A histidine sits among the methionines, tyrosines and glutamates of a mostly helical site on our target, a recombinase (possibly just one domain) from unclassified Candidatus Absconditabacteria. Its ring offers both hydrogen bonds and a flat face to lean on. The binder is a 114-residue nanobody.

The target sequence: MKKKKTAGPTRSKLVQKLDQVFSVYIRLLVADKDGYITCPLCGARVHWTKAHNMHFITRSVYKYRRDEKNCHAGCVKCNVILHGNYIVYTRRMQRKYGEILVDEMINDRQIMKIATSSLQEMIDHYQSMVDELKRTKGL

The starting nanobody: QVQLQESGGGLVQAGGSLRLSCAASGSTSPFDSMGWYRQAPGKQREFVAISTDGITIYAGSVKGRFTISRDNAKNTVYLQMNSLEPEDTAVYYCNVLFNNKLYWGQGTQVTVSA

A model of the two together, with the target as the first chain:
Amino acid sequence: MKKKKTAGPTRSKLVQKLDQVFSVYIRLLVADKDGYITCPLCGARVHWTKAHNMHFITRSVYKYRRDEKNCHAGCVKCNVILHGNYIVYTRRMQRKYGEILVDEMINDRQIMKIATSSLQEMIDHYQSMVDELKRTKGL
Amino acid sequence: QVQLQESGGGLVQAGGSLRLSCAASGSTSPFDSMGWYRQAPGKQREFVAISTDGITIYAGSVKGRFTISRDNAKNTVYLQMNSLEPEDTAVYYCNVLFNNKLYWGQGTQVTVSA
Repeated sequence: MKKKKTAGPTRSKLVQKLDQVFSVYIRLLVADKDGYITCPLCGARVHWTKAHNMHFITRSVYKYRRDEKNCHAGCVKCNVILHGNYIVYTRRMQRKYGEILVDEMINDRQIMKIATSSLQEMIDHYQSMVDELKRTKGL
Repeated sequence: QVQLQESGGGLVQAGGSLRLSCAASGSTSPFDSMGWYRQAPGKQREFVAISTDGITIYAGSVKGRFTISRDNAKNTVYLQMNSLEPEDTAVYYCNVLFNNKLYWGQGTQVTVSA
């Protein structure tokens, strides 16, 4: 007889879901009414469904993995082919947020621990935002 | 440690206006987003408005009547609520996102009488 599993998803599945919904949020946030984003690094227009959630500070640094200042909708060329296009990305970050904040992000050594209950709450938060962005923009 | 304090709630007649304020402390940097949710009795908490990196998002039920604004120097977010309707009656919560965690205020009651 199989043991009854709990109803809740594993922490790993919650992290995956949160990353997915956050990526949709980032891309929809800047999409125009036709669903297109403009890559902030090269200016290419890309439909939000084909856009990538680019990370200035790498995804492995959990503190910034889902930080809106660290994440931008961009094109596959900049994110994959140009390996993030970090010379341009750094200049854009400095222009928008200033050198002090950018230096703080680059040098940050803090370890981020996130409670499992916080993961579900954040999923619900970003899902609400995605739903409203889709409704408002007709996407 | 992030702390949030809402103010500005109260009783108002339909058609009236209220301005809510929420002061946030516990960070020397501006928060990524500051926003408002509300919860009516017996209902789930629902999104009202959020101010992010220069972009605002409104729930359809409040668009055109409510205006969110922020003062980053004071880490304060405001919600100007005009043309209030009895269906706007709820406890209004501000929230901020900081370090991958949502922080919530204690809430302020808004009551709109017919």

Numbering is sequential along each chain, with no antibody scheme. Every structure and outcome here is a model's prediction, plausible but never measured.

That histidine is the target's H125, and the binder starts with Y37 and L102 against it. Each mutant is built on the incumbent, the best design so far, and compared with it.

## Positions 32 and 99

Is binding impaired by D32→K with N99→S? No, it is predicted to be preserved. In CDR1, D32 forms a salt bridge with the target's K69 but lies near the like-charged D67. Lysine pairs with D67 instead, trading one bridge for another. In CDR3, serine keeps asparagine's contact with the target's M112, while the binder's D53 loses its hydrogen bond to Y97. The starting design stays.

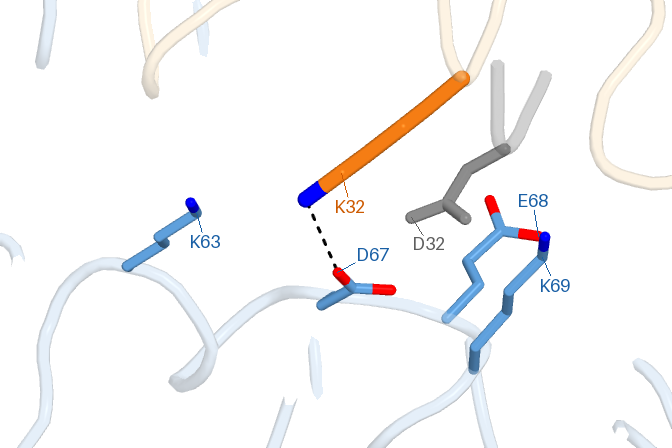
D32→K near target K63, D67, E68 and K69, with the old side chain gray, the new one orange and target residues blue. Only one of the repeated predictions is pictured each time, with dashes for its possible hydrogen bonds; a bond that most other predictions lack is treated as absent in the text.

## Positions 32, 52 and 102

Would you expect D32→Q, T52→M and L102→T to destabilise the complex? Yes, it is likely severely destabilised, and the model cannot place the mutant reliably. In CDR2, T52 only grazes the target's Y25, L29 and E68, and methionine may be too bulky there. In CDR3, threonine offers less than leucine to E121 and H125. No one substitution can be blamed, and none is kept.

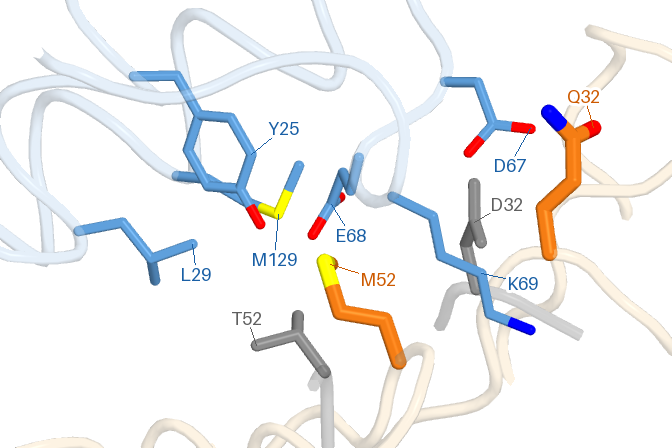
T52→M and D32→Q near target Y25, L29, D67, E68, K69 and M129.

## Positions 31, 32 and 33

Do F31→L, D32→S and S33→D leave binding better or worse? Far worse, by prediction, with no dependable binding geometry. Serine cannot replace D32's salt bridge to the target's K69. F31 and S33 have no stable target contacts to lose, so their part is unclear. The incumbent stands.

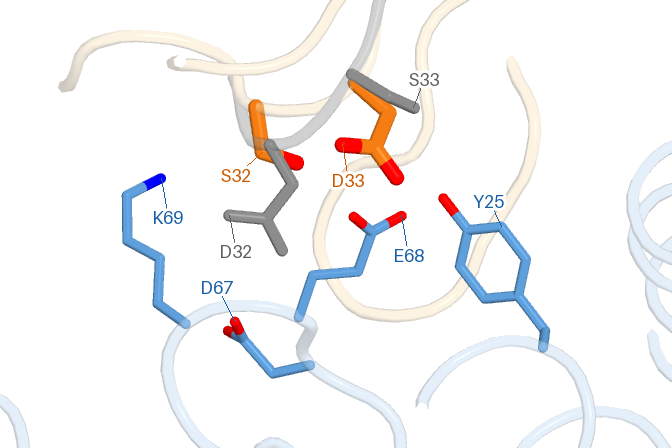
D32→S and S33→D, laid onto the earlier design's pose, near target Y25, D67, E68 and K69.

## Position 102

If L102→I were made, would you call the result a stronger or weaker binder? Much weaker, says the model, which finds no convincing complex. Leucine lies against the target's E121 and H125. Isoleucine is the same size but, like threonine, branches next to the backbone, which may spoil the fit or the loop's shape. Leucine stays.

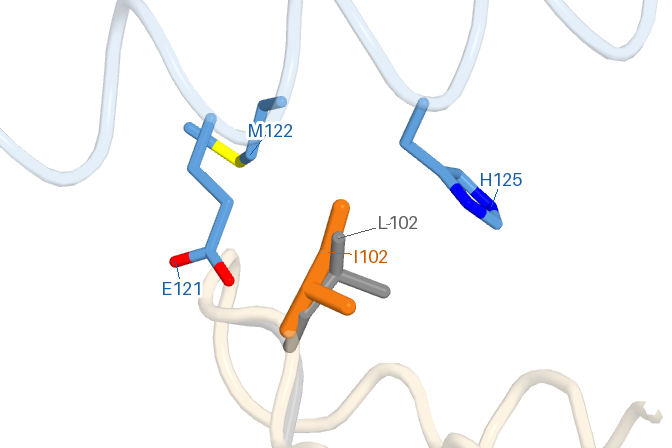
L102→I beside target E121, M122 and H125.

## Position 97

Up, down or flat: how does L97→Q affect binding? Down, in the model. This CDR3 leucine brushes the target's M122 and Y126, and glutamine adds a hydrogen bond to Y126. But the binder's N100 gives up I114 while gaining R66, and D53 loses its hydrogen bond to the target's Y97. The new bond apparently fails to cover those costs, and the mutant is dropped.

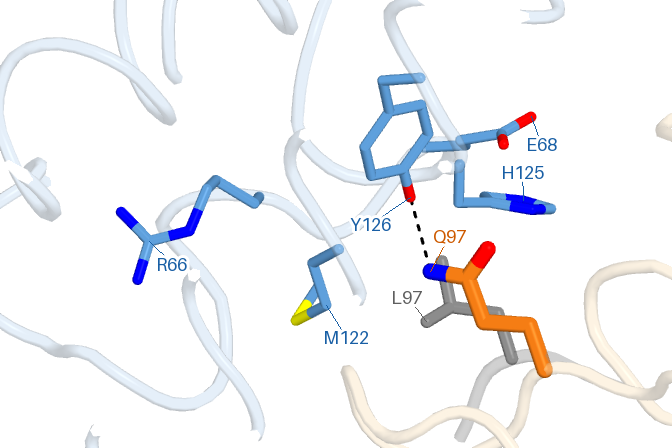
L97→Q among target R66, E68, M122, H125 and Y126.

## Positions 33 and 59

Is S33→G with A59→P neutral for binding? No, it is predicted to be very detrimental, leaving the binder's placement uncertain. S33 has no lasting contact, and A59 in CDR2 just skims the target's E132, so contacts explain little. Glycine loosens a backbone and proline constrains it, and either might distort a loop. Neither is kept.

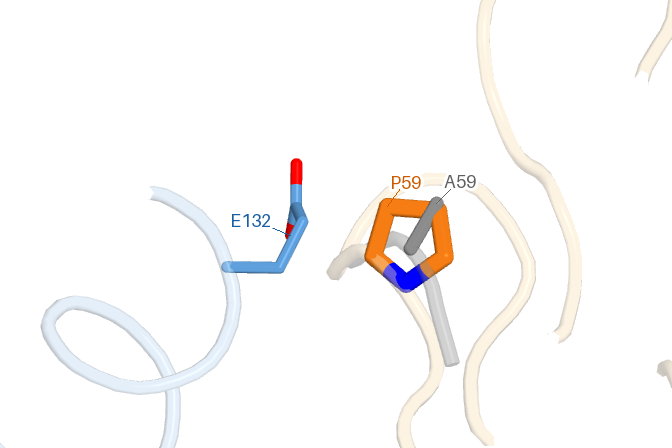
A59→P, laid onto the earlier design's pose, beside target E132.

## Position 33

Is binding impaired by S33→D alone? Yes, badly, the model predicts, and no trustworthy arrangement emerges. Aspartate puts a negative charge near the target's E68 and next to the binder's own D32, so repulsion is a reasonable guess. This substitution could by itself account for the earlier CDR1 triple mutant. Serine remains.

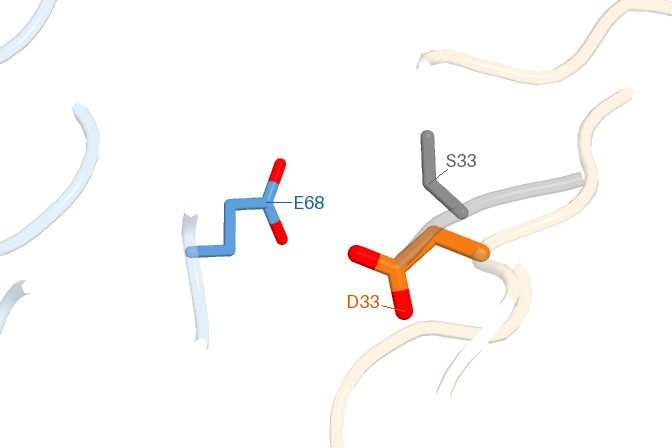
S33→D near target E68.

## Position 32

Would you expect D32→Q alone to destabilise the complex? No, the complex is likely stabilised, and greatly. Glutamine gives up the salt bridge to the target's K69 and only lightly touches R66 and D67. The binder's D53, in CDR2, switches its bridge from K96 to K69.

Relief from repulsion by D67 may help, although lysine also removed it, with no net gain alongside N99→S. The result points to T52→M or L102→T as the trouble in that earlier mutant. The Q32 design becomes the incumbent.

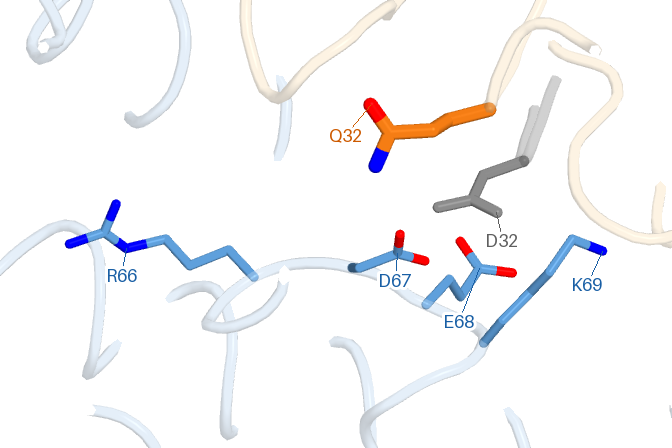
D32→Q near target R66, D67, E68 and K69.

## Positions 32 and 33

Do Q32→E and S33→K leave binding better or worse? Far worse, according to the model, which cannot settle on a complex. Q32 skims the target's R66 and D67, and S33 now skims H125. Returning an acid near D67, or fitting a long lysine into serine's space, may be too much in this design. The pair is not adopted.

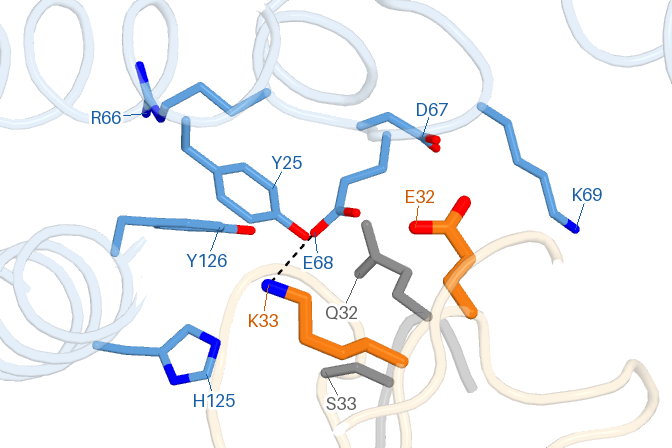
S33→K and Q32→E among target Y25, R66, D67, E68, K69, H125 and Y126.

## Positions 58 and 95

With Y58→D and N95→R, is this a stronger or weaker binder? Weaker, by prediction. At the base of CDR3, arginine turns a faint contact with the target's H125 into close packing and a hydrogen bond, but framework residue Y37 loses its own bond to that histidine. In CDR2, aspartate sits at the edge of E132 and T136, perhaps an awkward place for an acid. Either could be responsible, and both are discarded.

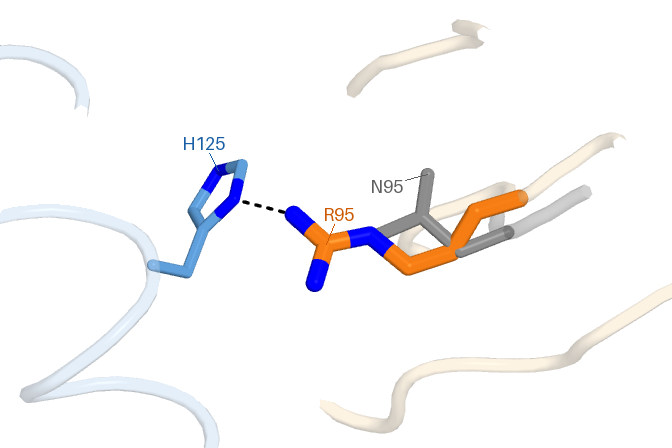
N95→R beside target H125.

## Positions 50 and 57

Up, down or flat: what do I50→V and I57→Q do to binding? Sharply down, in the prediction. In the incumbent, both CDR2 isoleucines rest on the target's M129, and I57 also reaches L133. Valine still meets M129, but glutamine keeps only L133. Covering a greasy patch with smaller or more polar side chains probably costs hydrophobic burial. The isoleucines stay.

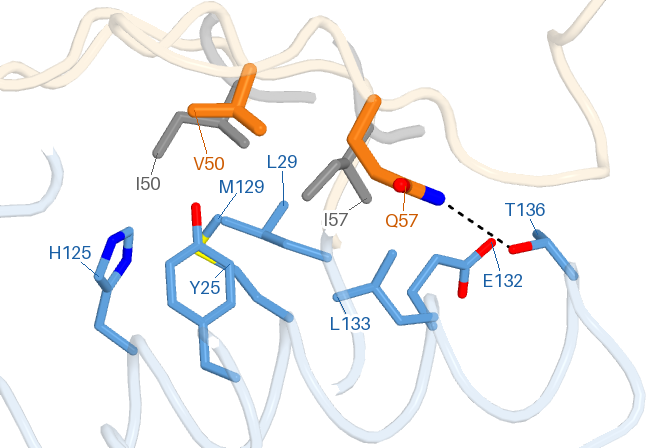
I57→Q and I50→V near target Y25, L29, H125, M129, E132, L133 and T136.

## Positions 33 and 52

Is S33→R with T52→G a neutral change? No, it is predicted to be highly detrimental. Where serine grazes the target's H125, arginine gains a hydrogen bond to Y25 and a salt bridge to E68. But glycine erases T52's hydrogen bond and packing with E68, and the binder's D53 loses its bridge to K69. Those losses, or a floppier CDR2, may outweigh the gains. The incumbent holds.

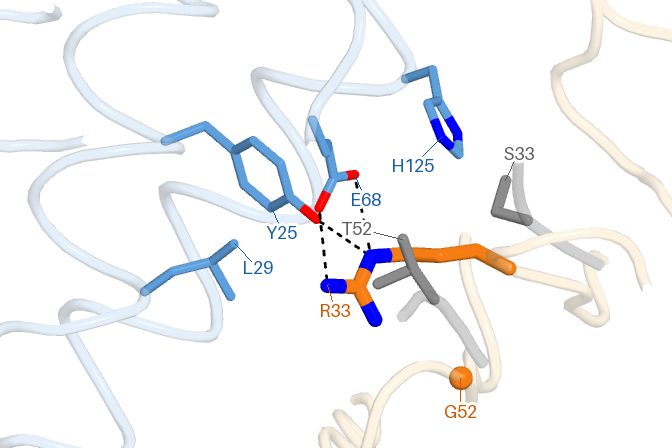
S33→R and T52→G near target Y25, L29, E68 and H125.

## Positions 28 and 102

Is binding impaired by T28→I with L102→F? Not at all; it is predicted to be enhanced. Position 28, in CDR1, has no consistent target contact either way. Phenylalanine meets the target's E121, M122 and H125, as the incumbent's leucine does, but with a broader face.

Elsewhere, the binder's F31 settles against Y97 and L101, and F47 against M129, while T52 packs less with E68 and D53 loses K69. The extra hydrophobic contact may explain the gain, though neither substitution is tested alone. Both are carried forward.

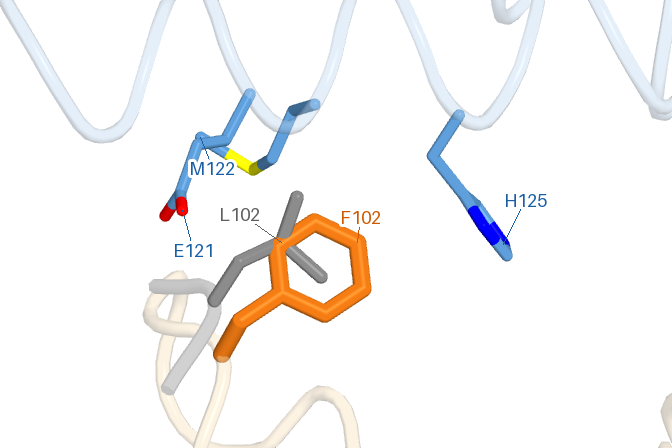
L102→F against target E121, M122 and H125.

## Positions 32, 33 and 55

Would you expect Q32→E, S33→K and I55→A to destabilise the complex? No, it is likely stabilised. Position 32 goes from grazing the target's K69 to forming a salt bridge with it. Position 33 goes from grazing E68 to bridging it, while hydrogen-bonding to Y25 and H125 and lying along the histidine. In CDR2, alanine keeps isoleucine's contact with L29.

The same E32 and K33 fared very poorly before, so context seems to matter: A55, or the inherited I28 and F102, may let them fit. This mutant becomes the incumbent.

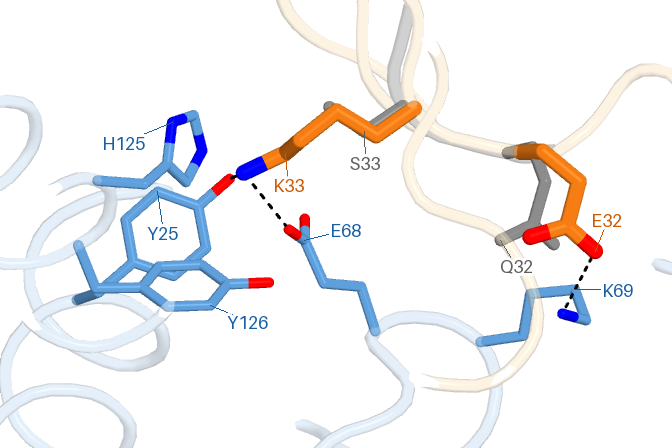
S33→K and Q32→E among target Y25, E68, K69, H125 and Y126.

## Position 99

Does N99→D leave binding better or worse? Neither; predicted binding looks about equal. Aspartate has nearly asparagine's shape and keeps its contact with the target's M112, so charge seems to matter little here. The incumbent is retained.

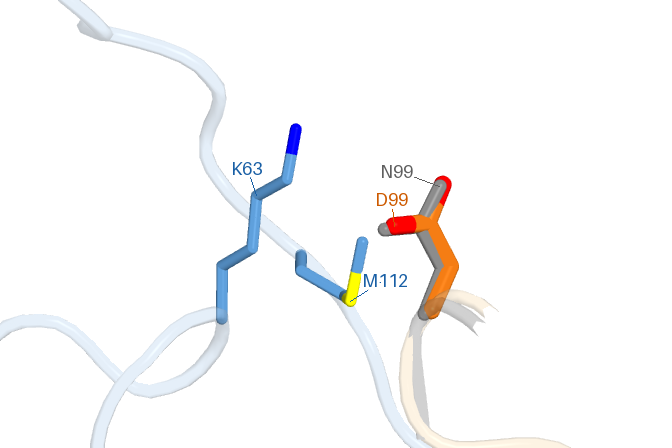
N99→D near target K63 and M112.

## What this target wants

The best design carries T28→I, D32→E, S33→K, I55→A and L102→F relative to the start. It is predicted to bind far better, with a confidently modelled interface.

Its sequence: QVQLQESGGGLVQAGGSLRLSCAASGSISPFEKMGWYRQAPGKQREFVAISTDGATIYAGSVKGRFTISRDNAKNTVYLQMNSLEPEDTAVYYCNVLFNNKFYWGQGTQVTVSA

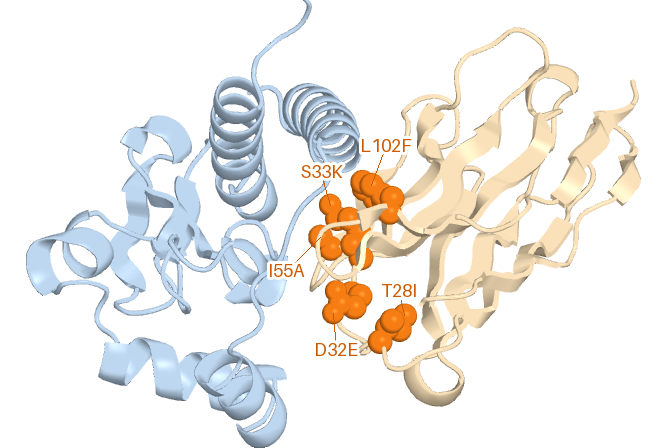
The final complex, with the target pale blue, the binder pale orange and side chains that differ from the start as orange spheres.

The predictions favor surrounding the target's H125 with hydrogen bonds from the binder's Y37 and K33 and nonpolar contact from I50 and F102. They also favor hydrophobic cover nearby: F47, I50 and I57 over M129, L97 over M122 and Y126, and F31 against the target's Y97 and L101. At the edge, the binder's N100 bonds to the backbone of K63 and W104 bonds to E121, while position 99 appears tolerant.

The charged patch is more conditional. Glutamine at binder position 32 is favored over aspartate, whereas E32 and K33, facing the target's K69 and E68, succeed only alongside other substitutions. The binder's T52 adds a hydrogen bond to E68, and D53 engages K96 and Y97.

The predictions argue against aspartate at 33, branching next to the backbone at 102, glutamine at 97, and trading away the isoleucines at 50 and 57 together. They also advise caution about any new polar contact that comes at the cost of existing ones.